The target is a protease inhibitor, or possibly one domain of it.

Target sequence: MTLHISCCRAARWLLATMMIFYGAITMASSLRLADPSELVGQWQLQQAAAPAEGCTLDLLHNAALGDGADCLSKWLGEAAVGWFPEPDGIAITGREGSKIIFFSRQKEGLYEARLKADGLIVLQRAAN

Starting nanobody, numbered sequentially along the chain: EVQLVESGGGLVQAGGSLRLSCVASGITELSYTMAWYRQPPGNERDWVATIWGDKTFYADSVKGRFTVSRDNAKNTLYLQMNSLEPEDTATYYCWDGDRRIWGQGTLVTVSS

Here is the predicted structure of the unmutated complex.
């Protein structure tokens, strides 16, 4: 009694493997980590509450924060000293290098973060 | 040039309602961040409300009573003010967040 069913099962496994591999490729292409050179420069930093009281924040080439770091530190209640890109965002680091807040990308040039007191803050490139 | 012109202020009794308008000219669309501020007589300008894309934010003193909204087709920002109190008496200013410009203001007086 010869079993011809084994050949059909092998073919179905090969097709399933190809679909899983194709799906993995498609999912991986949706992740984006910004190059630091895309993020370096001046940004407008605003809170949703009293946005006219905002400031300019400098993201420096050496992963440090420049002008405006004291402004952000005041809003956070702790020292903001550095930054680095993460997938779909910008992480701000404290004195020991750990992430203290994350700005998530909403669109090109516009990032948002939430403060502990239900505040929303925006990091935005000016249109000139 | 870009200008913001507020209107709709006036005298109203406590408990009443007003709707303020801020018409933007010289632009094709309102900025992503628009806000209302107010300056009570003899005092500094205080934040009232912000519209940020589709999100809205309010000062604690006006939550539940004031509603900020926009009509992008008319380049107009609105502030609906309900349950007005004498403490709401102020000149109300529209603010454009991307351009960082102010309107001329509209006076609201709430009598007891």
């Amino acid at each position: 009694m010869t079993l011809h069913i084994s050949c059909c099962r092998a073919a179905r496994w090969l097709l399933a493997t190809m679909m899983i591999f194709y799906g993995a490729i498609t999912m991986a292409s949706s992740l984006r980590l910004a190059d630091p050179s895309e993020l370096v420069g001046q940004w407008q930093l605003q809170q949703a509450a009293a946005p006219a009281e905002g400031c300019t924040l400098d993201l420096l080439h050496n992963a440090a924060l420049g002008d405006g770091a004291d402004c952000l530190s005041k809003w956070l209640g702790e020292a903001a000293v550095g930054w680095f890109p993460e997938p779909d965002g910008i992480a701000i680091t404290g004195r020991e290098g750990s992430k203290i807040i994350f700005f998530s990308r909403q669109k090109e040039g516009l990032y948002e973060a939430r403060l502990k007191a239900d505040g929303l803050i925006v990091l935005q490139r000016a249109a000139n | 040039e870009v200008q913001l012109v507020e209107s709709g202020g006036g005298l109203v009794q406590a408990g009443g309602s007003l709707r303020l308008s801020c018409v933007a000219s010289g632009i094709t669309e309102l900025s992503y961040t628009m806000a209302w501020y107010r300056q009570p007589p003899g005092n500094e300008r205080d934040w009232v409300a912000t519209i940020w894309g589709d999100k809205t934010f309010y000062a604690d003193s006006v939550k539940g009573r004031f509603t900020v909204s926009r009509d992008n087709a008319k380049n107009t920002l609105y502030l609906q003010m309900n349950s007005l109190e004498p403490e709401d008496t102020a000149t109300y200013y529209c603010w454009d967040g991307d351009r960082r410009i102010w309107g001329q203001g509209t006076l609201v007086t709430v009598s007891s």

All structures and binding outcomes here come from computational prediction, not from measurement.

## Variant 1: Y32V

Y32V, in the binder's CDR1, lowers predicted affinity. The tyrosine lies against L110 on a target strand, whereas valine makes no consistent contact, and the backbone hydrogen bond from binder G97 to target Q46 also disappears. Valine is hydrophobic enough to suit a leucine but is probably too short to reach it.

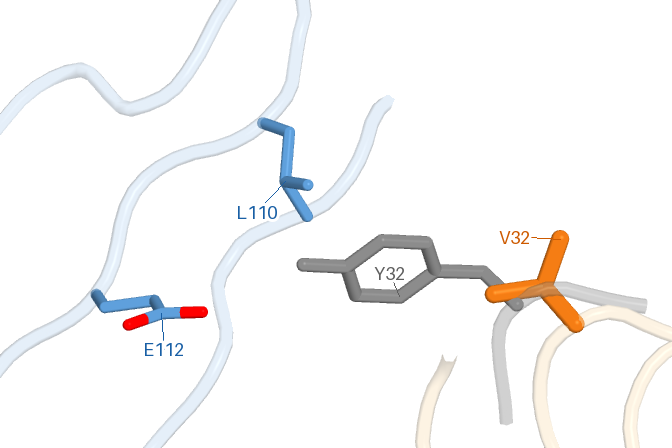
Y32V beside target L110 and E112, with the old side chain in gray, the new one in orange and target residues in blue. Here and below, any dashes link polar atoms that lie close in one sampled model; only those that persist from model to model count as bonds in the text.

## Variant 2: F57S

With F57S in CDR2, the nanobody is expected to be a weaker binder. Phenylalanine covers target A48 and L120, while serine only grazes A48. A small polar side chain likely leaves this nonpolar patch exposed.

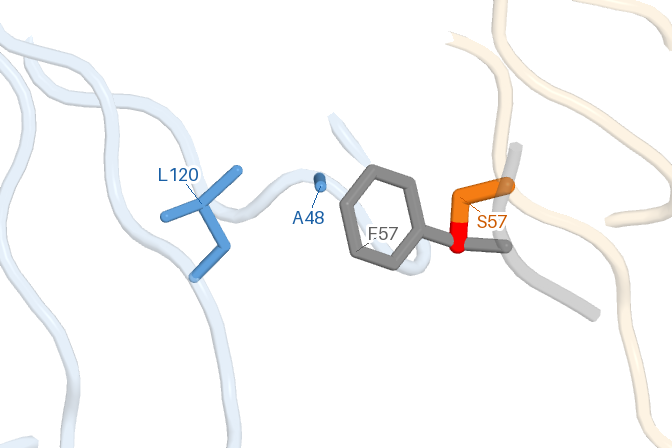
F57S with target A48 and L120.

## Variant 3: K55Y

K55Y, also in CDR2, is predicted to destabilize the complex. The lysine forms a salt bridge with target E112, although it also sits near the positive charge of target R114. Tyrosine removes both interactions and hardly reaches E112, which suggests that the salt bridge is worth more than the repulsion costs.

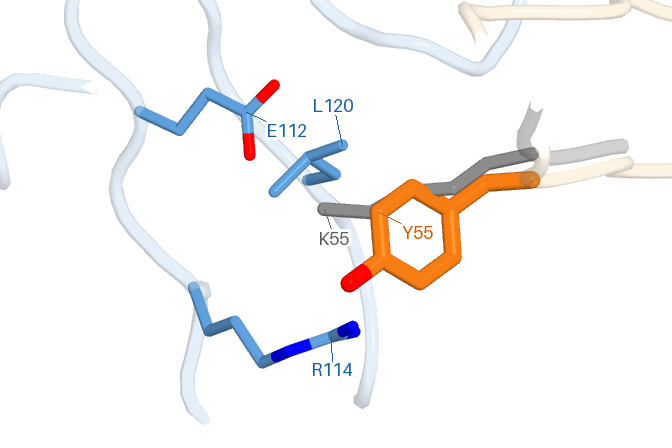
K55Y with target E112, R114 and L120.

## Variant 4: T33I

Predicted affinity is higher with T33I in CDR1, and this variant becomes the running best. Threonine touches only target P51, but isoleucine spans that loop proline and V122 on a target strand. It keeps threonine's branched shape while offering more nonpolar surface, a plausible fit between two hydrophobic residues. Binder Y32 and W52 also gain hydrogen bonds to target E112, while the backbone bond from binder G97 to target Q46 is lost.

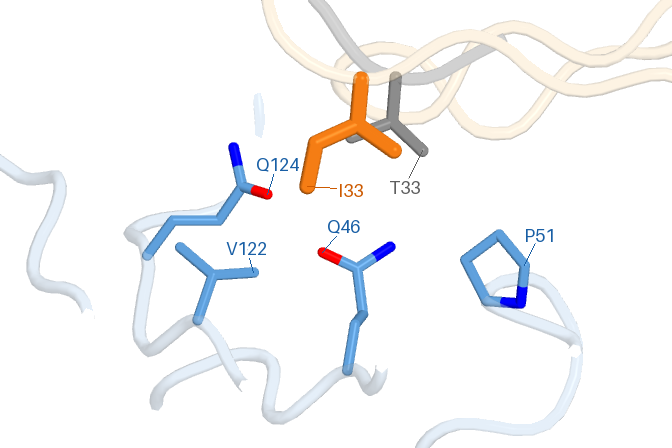
T33I with target Q46, P51, V122 and Q124.

## Variant 5: R99N

R99N in CDR3 ranks about level with the running best, which remains the T33I design. The arginine only brushes target A127, and asparagine has no regular partner, so there seems to be little at stake here.

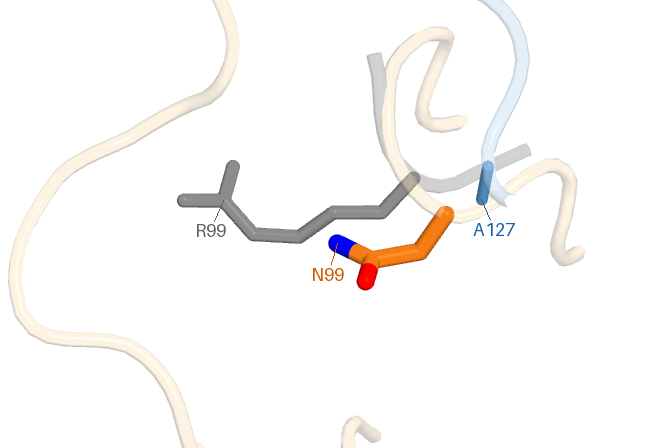
R99N with target A127.

## Variant 6: D54E

D54E in CDR2 leaves predicted affinity essentially unchanged and is not kept. Neither side chain engages the target consistently, so lengthening the acid preserves the charge without adding a contact.

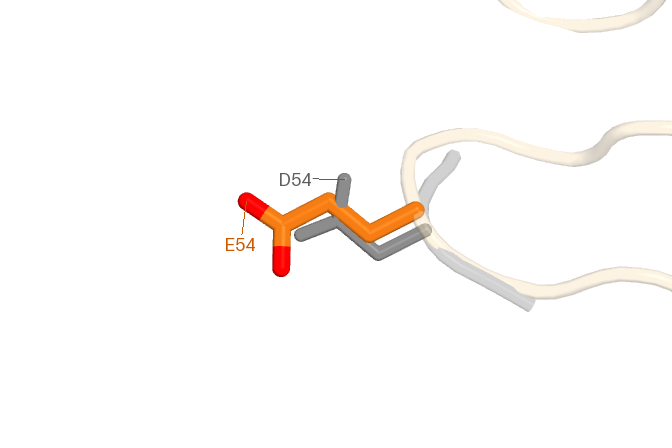
D54E, with no target residue close enough to be drawn.

## Variant 7: T50L

The predicted effect of T50L in CDR2 is strongly negative. Threonine hydrogen-bonds to the backbone of target A48, an interaction that leucine's bulkier, nonpolar side chain cannot make. The variant cannot be placed on the target with confidence, so a lost bond and crowding are only possible explanations.

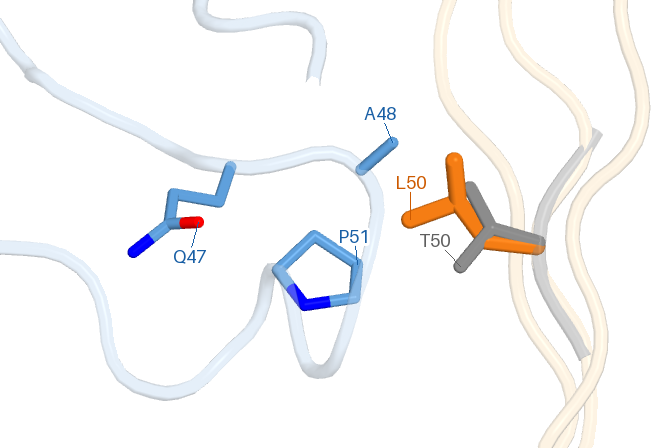
T50L laid onto the earlier design's pose, with target Q47, A48 and P51.

## Variant 8: Y32R

Y32R ranks worse than the running best. Arginine still reaches target L110, but hydrogen-bonds to target Q124 where tyrosine bonds to E112. Binder I33 also loses target V122, and binder W52 loses its hold on E112. Reach alone appears insufficient, and the rigid aromatic ring may help seat the neighboring residues.

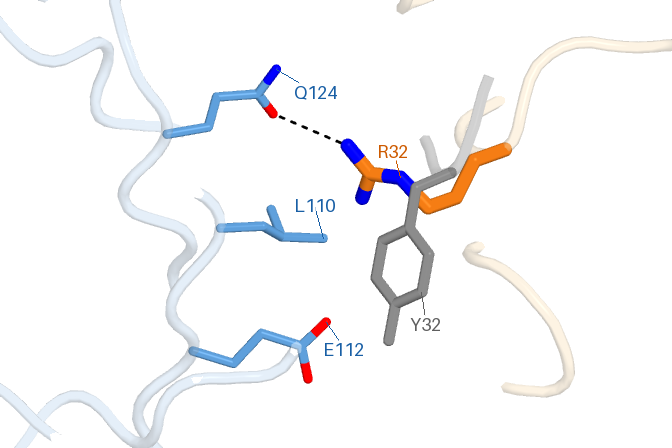
Y32R with target L110, E112 and Q124.

## Variant 9: W95F

W95F in CDR3 has a roughly neutral predicted effect and is not carried forward. Both rings rest against target P51 and A52, so the smaller aromatic seems adequate for this loop. Elsewhere, binder G97 regains its backbone bond to target Q46, while binder I33 loses target V122 and binder W47 loses P51.

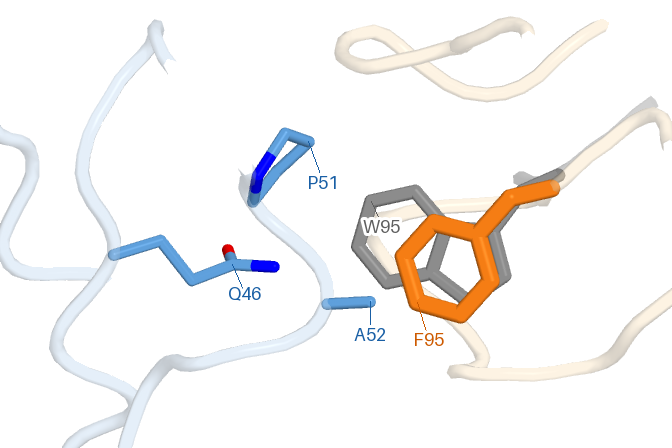
W95F with target Q46, P51 and A52.

## Variant 10: R100P

R100P in CDR3 is expected to bind about as well as the running best, which stays in place. Arginine makes only glancing contact with target Q44, Q46 and A52, and proline with Q44 alone. The bond from binder G97 to target Q46 returns, while binder K55 comes near the like-charged target R114. These shifts may be minor or may offset each other.

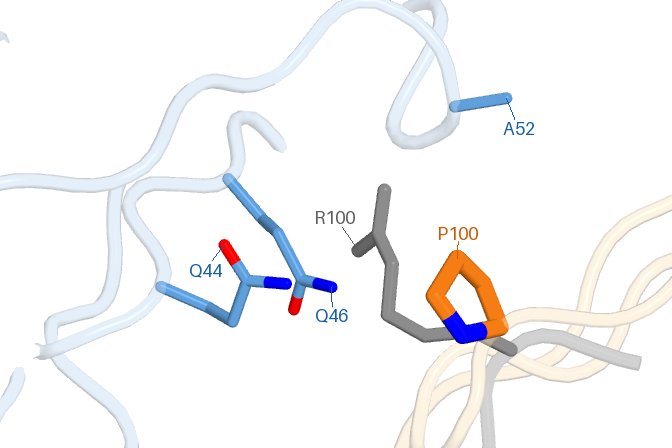
R100P with target Q44, Q46 and A52.

## Variant 11: Y32V

Y32V, now made alongside I33, again gives lower predicted affinity. Valine gives up both the contact with target L110 and the hydrogen bond to target E112. Binder I33 loses target V122, binder W52 loses target Q47 and its bond to E112, and binder K55 nears target R114. A new contact between binder T50 and target P51 apparently does not compensate.

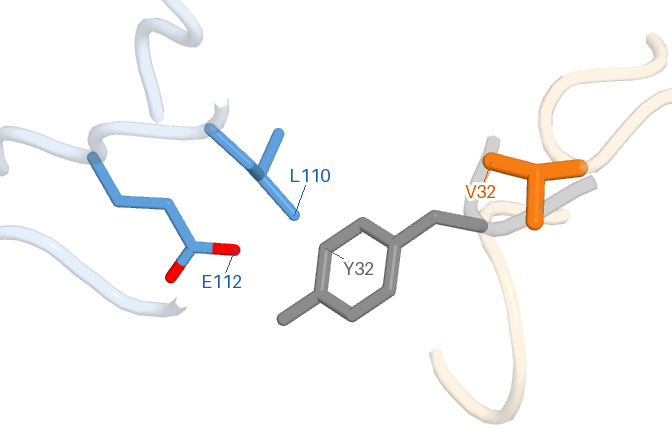
Y32V with target L110 and E112.

## Variant 12: F57Y

F57Y is predicted to make a weaker binder. Tyrosine keeps phenylalanine's contact with target A48 but loses L120. The added hydroxyl may shift the ring in this setting, and as with serine, the drop coincides with losing the leucine.

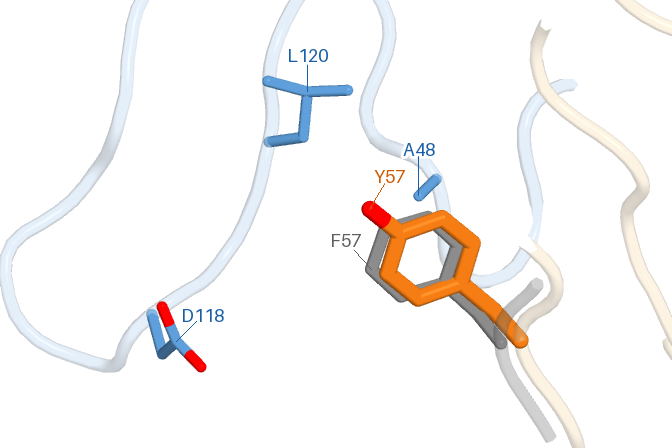
F57Y with target A48, D118 and L120.

## Variant 13: G97K

For G97K in CDR3, the predicted effect is negative. Glycine only skims target Q46 and Q124, whereas lysine lies along Q46 and hydrogen-bonds to it. However, binder Y32 loses target L110 and its bond to E112, and binder I33 loses target V122. The new side chain probably displaces CDR1, costing more than it adds.

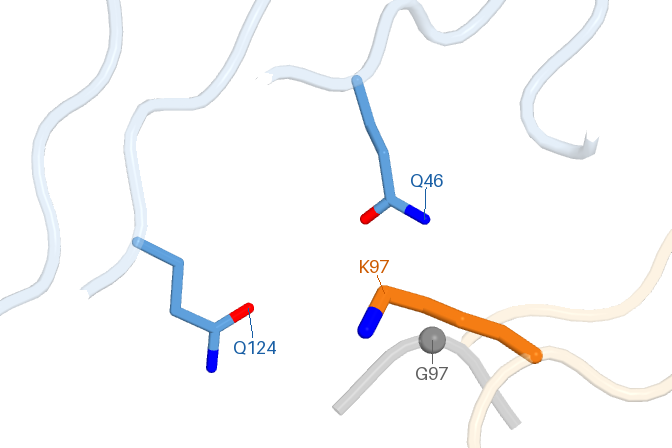
G97K with target Q46 and Q124.

## Variant 14: W52I

W52I in CDR2 gives much higher predicted affinity and becomes the running best, with I33 retained. Tryptophan spreads across target Q47, A48, E112, L120, I121 and V122 and hydrogen-bonds to E112. Isoleucine touches only the hydrophobic A48, L120 and V122. Meanwhile, binder I33 gains contact with target Q46, and binder G97 recovers its backbone bond to the same residue. A likely reading is that the compact side chain fits this patch better and lets the other loops settle against the target.

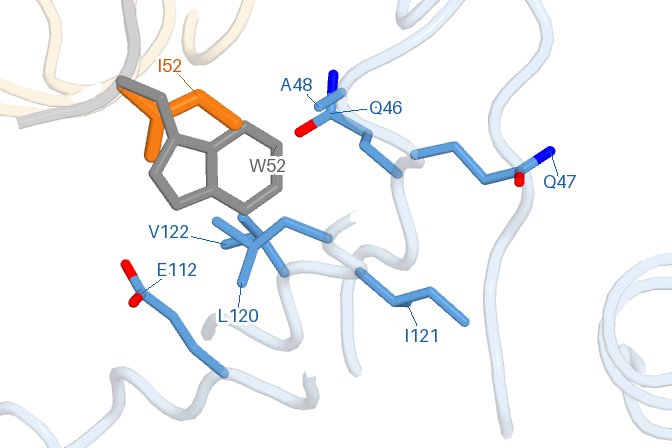
W52I with target Q46, Q47, A48, E112, L120, I121 and V122.

## Variant 15: T50N

T50N ranks far worse than the new running best. Asparagine preserves the hydrogen bond to the backbone of target A48 but lacks threonine's close packing against that residue, a modest change in contacts for so large a drop. Taken with T50L, it suggests a tight site that needs threonine's small, branched shape and is not satisfied by a hydrogen bond alone.

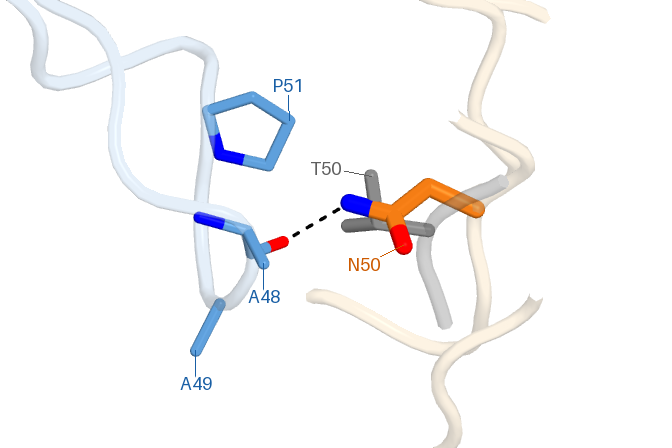
T50N with target A48, A49 and P51.

## Variant 16: F57W

Predicted affinity holds about steady with F57W, so the running best keeps F57. Tryptophan covers target A48 and L120 as phenylalanine does, and adds a hydrogen bond to the backbone of target D118. That bond brings no evident benefit, perhaps because it merely replaces one with water.

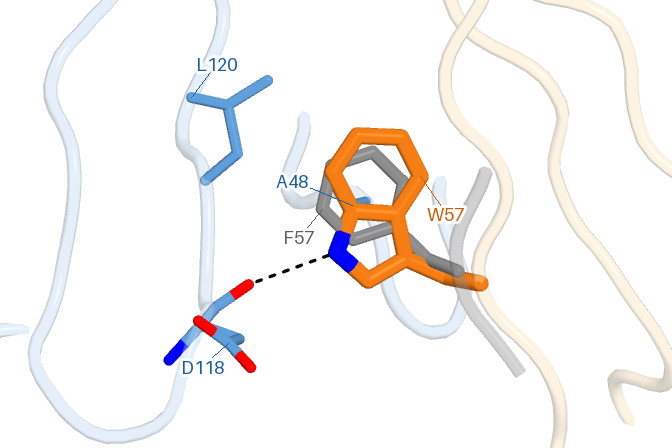
F57W with target A48, D118 and L120.

## Variant 17: F57Y

F57Y, this time alongside I52, ranks about the same as the running best and is not adopted. Tyrosine now keeps both of phenylalanine's partners, target A48 and L120, whereas it lost L120 in the W52 design. The smaller neighbor may leave the ring more room, so a substitution's effect can depend on its surroundings.

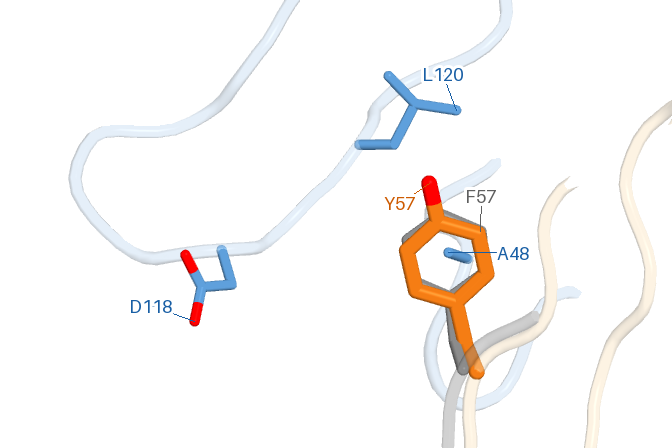
F57Y with target A48, D118 and L120.

## The resulting design

The best design overall is T33I+W52I. It ranks far better than the starting nanobody, and its interface is predicted with confidence.

Final sequence: EVQLVESGGGLVQAGGSLRLSCVASGITELSYIMAWYRQPPGNERDWVATIIGDKTFYADSVKGRFTVSRDNAKNTLYLQMNSLEPEDTATYYCWDGDRRIWGQGTLVTVSS

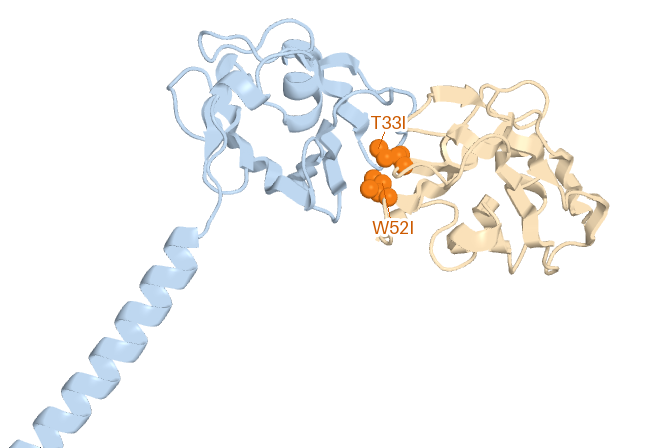
The whole final complex, with the target in pale blue, the binder in pale orange and the side chains that differ from the start as orange spheres.

## What the target wants

The predictions favor compact, branched hydrophobic side chains around target A48, P51, L120 and V122. Binder I33 links P51 to V122, and I52 fits against A48, L120 and V122, where tryptophan ranks far worse despite touching more of the target. Binder position 57 does best with an aromatic ring that reaches both A48 and L120. Phenylalanine does so throughout, and tryptophan and tyrosine match it in the I52 design.

The target's A48–A52 loop is held by binder T50, which both packs and hydrogen-bonds at A48, and by an aromatic at position 95, either tryptophan or phenylalanine. Binder framework residues Y37, W47 and W102 also line this loop, though they are untested. On the target's strands, the predictions favor binder Y32 against L110 and E112, K55 for its salt bridge to E112, and G97, whose backbone bonds to Q44 and Q46.

The changes to avoid, by these predictions, are leucine or asparagine at binder position 50 above all, along with valine or arginine at 32, loss of the charge at 55, a small polar residue at 57 and a long side chain at 97. The substitutions tried at binder positions 54, 99 and 100 make little predicted difference. Added hydrogen bonds do not by themselves improve the ranking, and the predicted gains come with a closer hydrophobic fit.